An isoleucine on a strand of the target lay at the centre of the site, touched by both a helix and a strand of the starting 63-residue minibinder. The target was Longitudinals lacking protein-like from Drosophila melanogaster. All structures and binding effects described here were computed, not measured.

Target sequence: MMSSDQQFFLKWNDFQTNMVTSFRHLRDEKSFTDVTLACEGQTCKAHKMVLSACSPYFKALLEENPSKHPIIILKDVSYIHLQAILEFMYAGEVNVSQEQLPAFLKTADRLKVKGLAETPSSIKREG

Starting binder: GFDYVEVELEDDGNIVVLRFTGDESDEDIKAFLKKWVPVFKQHAKDNPGAGKKISVIVIVFPN

Here is the predicted structure of the unmutated complex.
């Protein structure tokens, strides 16, 4: 008798949470980063894959301008909003003050950030 | 207006690709480049492991 069709179901609980945590750590360690974002004279490094997966705007921009490690300057964007957008892309959530929220959302819409542009999935006050 | 302005920073092959999506004036673009080009040159000197070729993309959202 042959039992070559036996299969086993293996599952990693919390896989999505662990992947989010892992990508955030890679960004913070600057491991495998291949793009630099800049505004207001400040810079931070990120992964083209994450930017492209979370923003059709960045995807099109990076595809039209292939290079090993480009620097992207966002002239009319504040650094606090850029950092918040980047955190949202990596973690799926971010805390934004009520005062900063309108400008943050406008920038996210211009960058076509998934989950924020046109119809944000959720906005929650930290408390 | 400009969709983009291409600027080569140095003879060592640095190329700046600028992409503009609005009604920026030539004076605004030149002022922006004057401000940022020295910063890029300094960063290249401070980070020799990154190589000598730096591609720069500038996003300017319309008002």

That isoleucine was target Ile73. The binder's third strand formed backbone hydrogen bonds with target Ile71, Ile73 and Lys75, and its tail reached target Arg110.

## Step 1: Larger strand residues

The Ser55Trp/Ile59Phe variant was predicted to bind more weakly than the start, which remained the working design. Binder Ser55 had rested against target Pro70, and binder Ile59 among target Tyr57, Leu61, Ile72 and Leu74. The variant could not be placed reliably, so crowding by the rings was only a possible explanation.

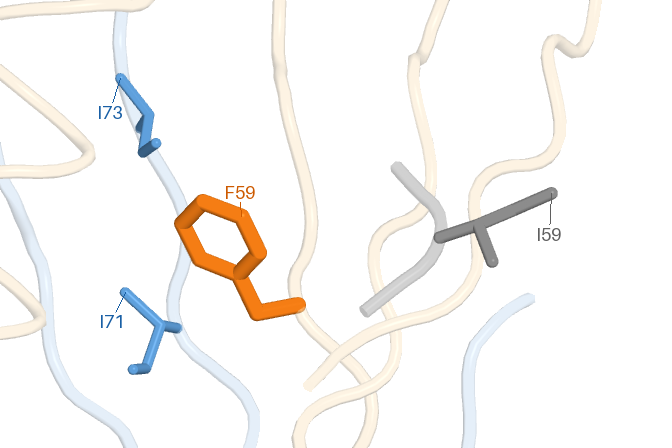
Ile59Phe near target Ile71 and Ile73, with the old binder laid onto the new pose (old side chain gray, new orange, target residues blue). The close-ups each come from a single predicted structure, whose polar contacts are dashed; the text counts only contacts that most of the models share.

## Step 2: Two tyrosines

Trp36Tyr/Asn47Tyr improved predicted target engagement and was carried forward. On the binder's helix, Tyr36 kept tryptophan's contacts with target Gly41 and Ile73 and added hydrogen bonds to the backbone of Glu40 and Gly41. Binder loop position 47, previously without a steady partner, now lay against target Lys45 and His69. Either gain could have mattered.

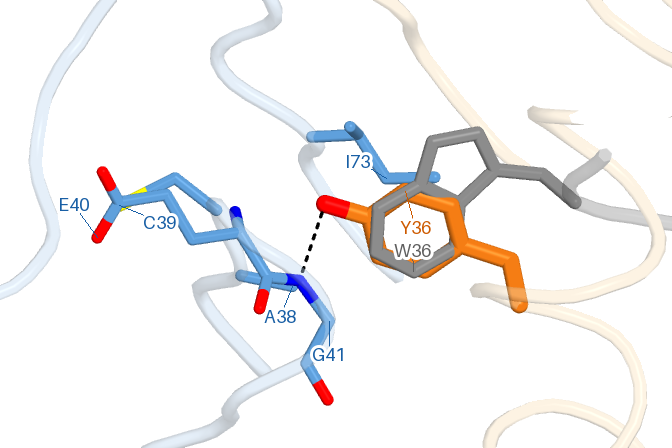
Trp36Tyr beside target Glu40, Gly41 and Ile73.

## Step 3: Replacing two rings

Versus the working design, Tyr4Glu/Phe40Ile was the stronger predicted binder and took its place. Binder strand position 4 had no lasting target contact either way. Helix residue Phe40 had covered target Ile71 and Ile73, whereas isoleucine only grazed Ile71. Binder Arg19 gained a hydrogen bond to target Asn65, but other packing disappeared, so the contacts did not readily explain the improvement.

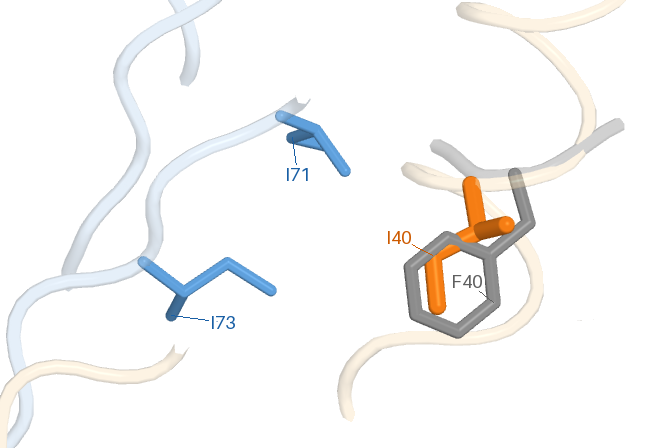
Phe40Ile beside target Ile71 and Ile73.

## Step 4: Helix and tail

The His43Thr/Phe61Leu/Asn63Gln variant was modelled as binding more weakly and was dropped. Binder His43 had hydrogen-bonded to target Thr36 and the His69 backbone; threonine, perhaps too short, made neither bond. In the binder's tail, Leu61 lost target Val77 but gained a backbone hydrogen bond to target Arg110, while position 63 stayed peripheral.

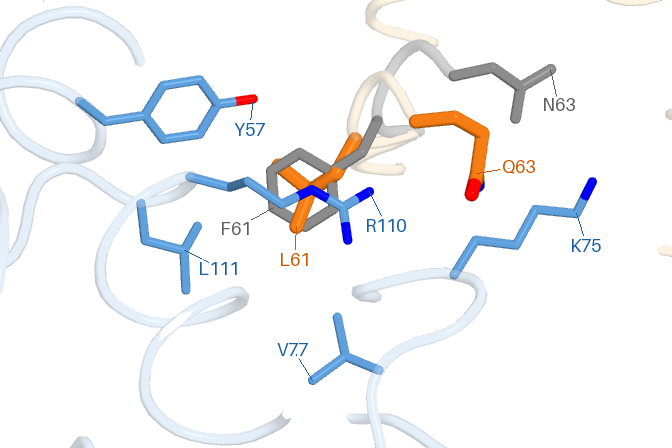
Phe61Leu/Asn63Gln near target Val77, Arg110 and Leu111.

## Step 5: Long polar side chains

Lys35Arg/Val60Gln left computed engagement about level, and the working design stayed. On the binder's helix, Arg35 only brushed target Glu40, where lysine had packed. Binder Gln60 leaned on target Lys75 as valine had. A salt bridge formed between binder Glu24 and that lysine, while binder Tyr36 lost its bond to target Gly41.

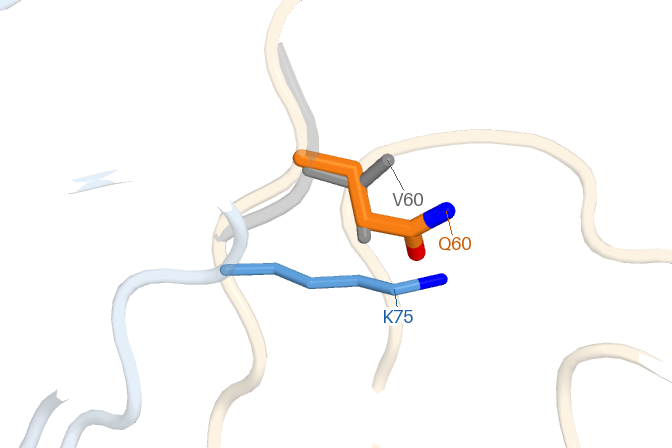
Val60Gln beside target Lys75.

## Step 6: Redistributing aromatic residues

Against the working design, Tyr36Gln/His43Tyr/Phe61Leu was expected to bind more strongly, and all three mutations were kept. Binder Gln36 retained target Ile73 but gave up the bonds to Glu40 and Gly41. Binder Tyr43 lost the bond to target Thr36, kept the one to the His69 backbone and added Pro70, plausibly a good partner for a broad ring. Binder Leu61 held target Arg110 and Leu111 without Val77. No mutation could be credited alone.

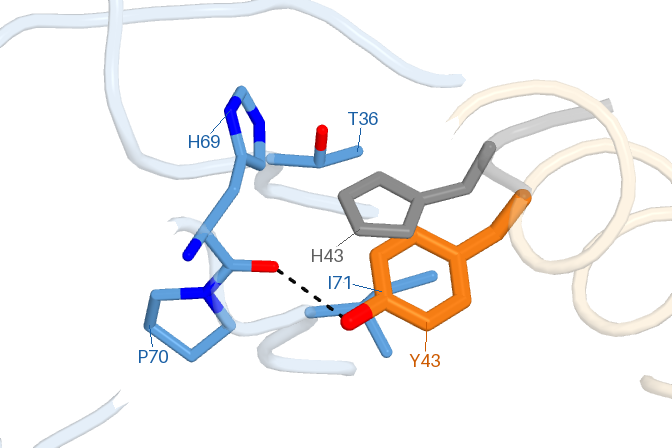
His43Tyr among target Thr36, His69, Pro70 and Ile71.

## Step 7: The chain ends

The Phe2Tyr/Asn63Gln variant was predicted to bind about as well as the working design and was not adopted. Binder Tyr2 kept phenylalanine's contact with target Leu61 and added hydrogen bonds to Glu64 and Asn65, which may merely have replaced bonds to water. Binder position 63 kept its backbone bond to target Arg110.

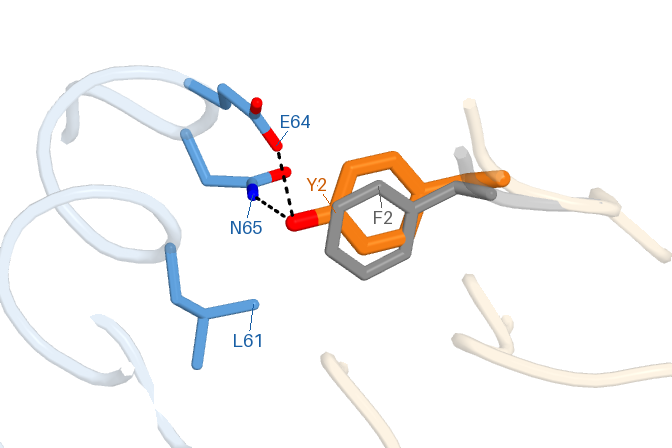
Phe2Tyr beside target Leu61, Glu64 and Asn65.

## Step 8: Histidine again

Phe20Ile/Tyr43His reduced predicted engagement and was set aside. Binder His43 recovered the bond to target Thr36 but lost Pro70, consistent with tyrosine fitting better there. Binder strand position 20 had no steady target contact in either form, though its mutation might have affected the fold.

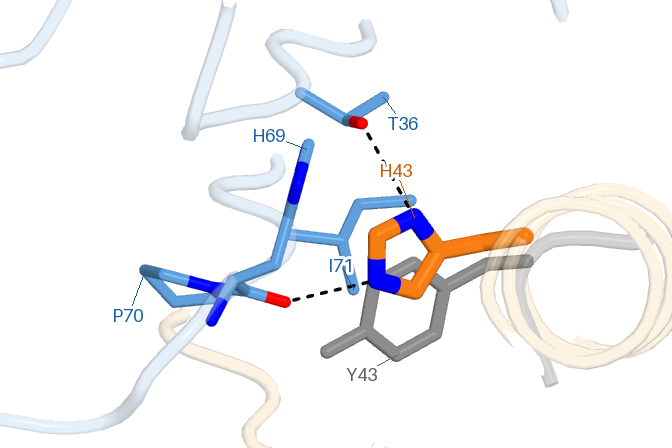
Tyr43His among target Thr36, His69, Pro70 and Ile71.

## Step 9: A ring and a charge

Versus the working design, Val60Tyr/Asn63Glu was a far weaker predicted binder and was discarded. Binder position 60 still met target Lys75. Binder Glu63 traded the backbone bond to target Arg110 for a salt bridge with Lys106. Elsewhere, binder Tyr43 left target Pro70 and binder Ile57 left target Leu61, suggesting that new charge pairs could not offset lost packing.

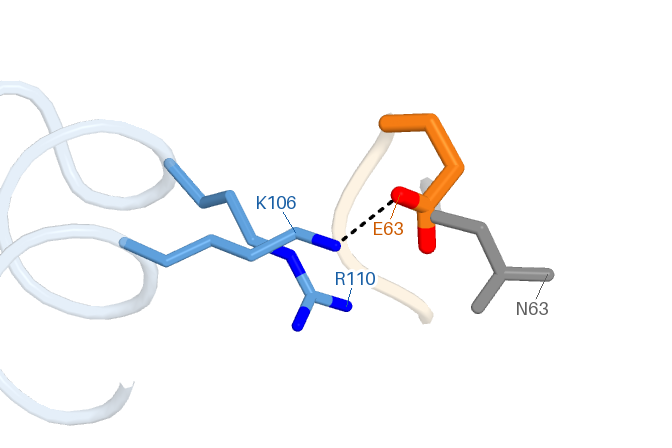
Asn63Glu near target Lys106 and Arg110.

## Step 10: Loop and third strand

The Tyr47Trp/Ile57Phe/Ile59Gln variant was modelled as binding far more weakly and was rejected. Binder Tyr47 had hydrogen-bonded to target Lys45, and both isoleucines had nestled against target Leu61 and Ile72. No dependable pose emerged. Polar glutamine in a hydrophobic patch was a plausible liability, as were the larger rings.

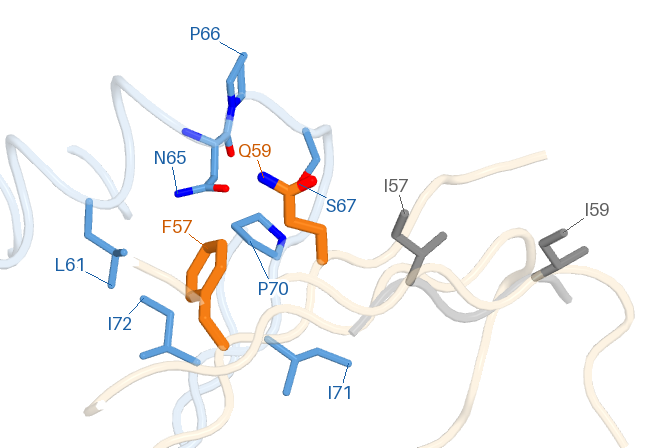
Ile57Phe/Ile59Gln near target Leu61, Asn65, Ile71 and Ile72, with the old binder laid onto the new pose.

## Step 11: Two loop positions

Phe2Tyr/Tyr47Asn sharply reduced computed engagement and was not kept. Binder Tyr2 again bonded to target Glu64, but binder Asn47 scarcely reached target Lys45 and His69, losing tyrosine's packing and hydrogen bond. Because Phe2Tyr had appeared tolerable in step 7, losing binder Tyr47 was the likelier cause.

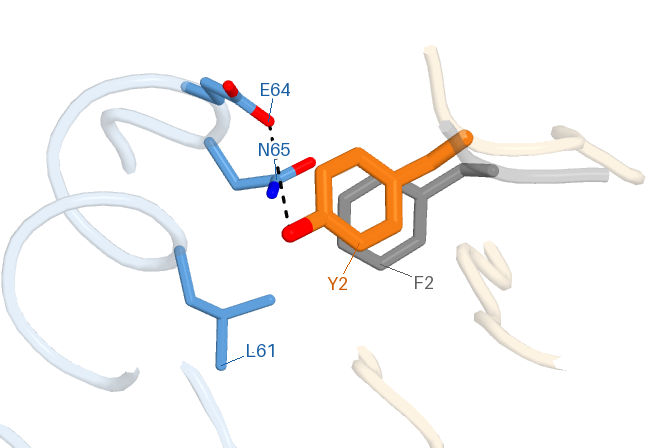
Phe2Tyr with target Leu61, Glu64 and Asn65.

## Step 12: Amino terminus and helix

Compared with the working design, Phe2Pro/Gln36Tyr/Tyr43Val was expected to be a much weaker binder and was dropped. Binder Pro2 lost target Leu61, and binder Val43 met target Thr36 and Ile71 but lost His69 and Pro70. Binder Tyr36 restored its bonds to target Glu40 and Gly41, apparently too little compensation.

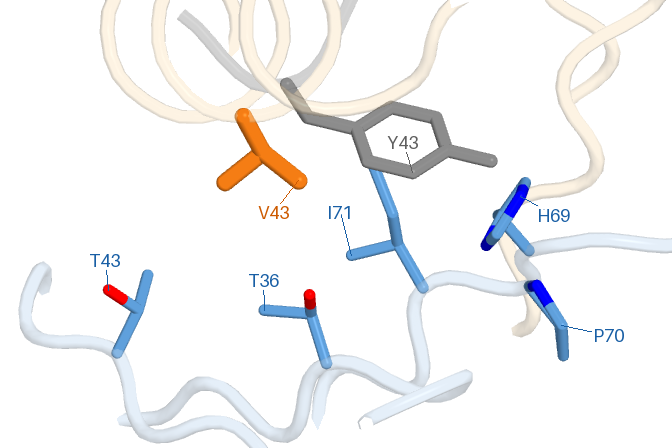
Tyr43Val among target Thr36, His69, Pro70 and Ile71.

## Step 13: Bulkier loop residues

The Thr21Leu/Leu61Tyr variant was predicted to bind far more weakly, leaving the working design unchanged. Binder Leu21 settled against target Tyr57, which threonine had only skimmed. Binder Tyr61 kept target Arg110 but exchanged Leu111 for Val77. Binder Phe2, Val39 and Tyr47 also lost contacts, hinting that added bulk had shifted the interface.

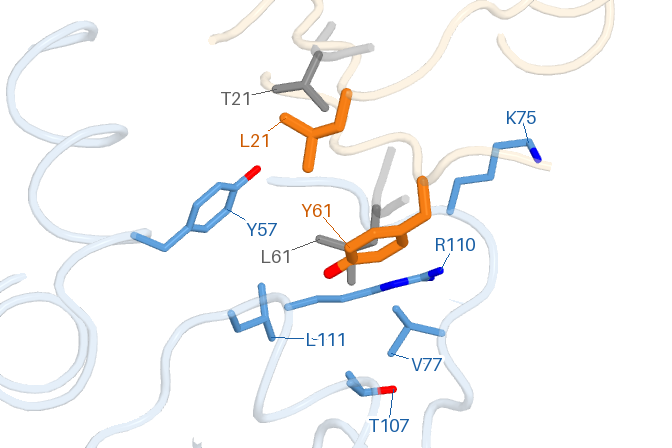
Thr21Leu/Leu61Tyr near target Tyr57, Val77, Arg110 and Leu111.

## Step 14: Phenylalanines and a valine

Phe2Asn/Phe32Asp/Val39Ile greatly lowered predicted engagement and was rejected. Binder Phe2 had covered target Leu61; on the binder's helix, Phe32 had met target Ile73 and Lys75, and Val39 target Gly41 and Thr43. The new pose was too uncertain to interpret, though small polar residues would be poor substitutes for hydrophobic rings.

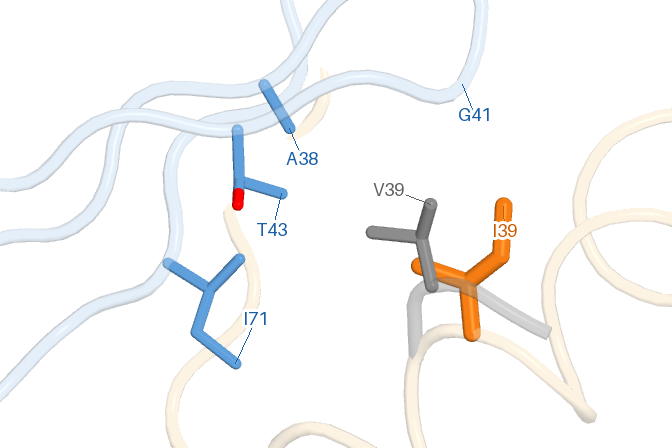
Val39Ile near target Ala38, Gly41, Thr43 and Ile71.

## Step 15: The strand valines

Versus the working design, Val56Phe/Val58Asp was a far weaker computed binder and was discarded. Binder Val56 had sat against target Ile71 and Ile73, while binder Val58 lightly touched target Ile73 and Lys75. No trustworthy placement was found; bulk or charge may have disturbed the pairing strand.

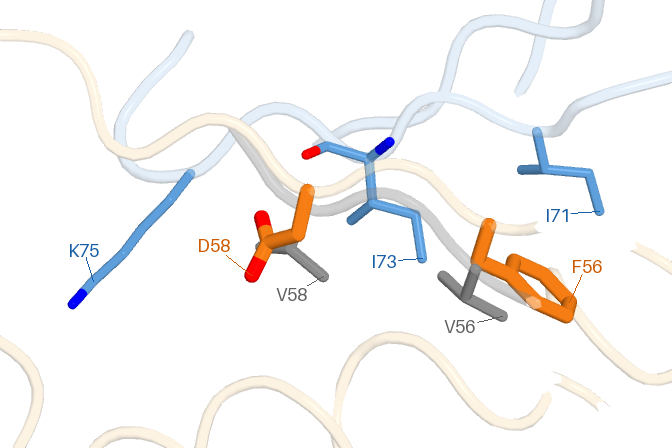
Val56Phe/Val58Asp near target Ile71, Ile73 and Lys75.

## What the predictions favored

The best design came from step 6 and was predicted to bind far better than the start. It carried Tyr4Glu/Trp36Gln/Phe40Ile/His43Tyr/Asn47Tyr/Phe61Leu.

Final binder: GFDEVEVELEDDGNIVVLRFTGDESDEDIKAFLKKQVPVIKQYAKDYPGAGKKISVIVIVLPN

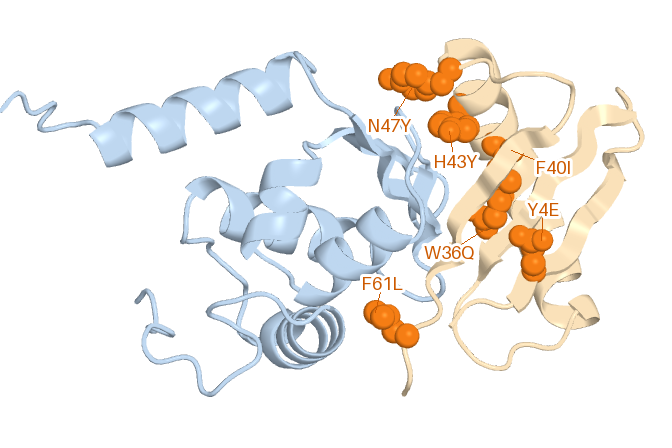
The final complex, with the target pale blue, the binder pale orange and side chains differing from the start as orange spheres.

The predictions favored a binder strand paired with the backbone of target Ile71, Ile73 and Lys75, bearing branched hydrophobic residues at 56, 57 and 59. Binder Phe32, Gln36 and Ile40 covered target Ile73. Tyrosines were preferred at binder 43 and 47, combining packing and hydrogen bonds around target His69, Pro70 and Lys45. In the tail, binder Leu61 met target Arg110 and Leu111, while the backbone of binder 62 and 63 bonded to that arginine.

Mutations always came in groups, so these individual preferences remained inferences. Extra hydrogen bonds or salt bridges did not guarantee a predicted gain. The predictions argued against large rings or polar residues at binder 56 to 59, small replacements for binder Phe32, Tyr43 or Tyr47, and tyrosine at binder 60 or 61.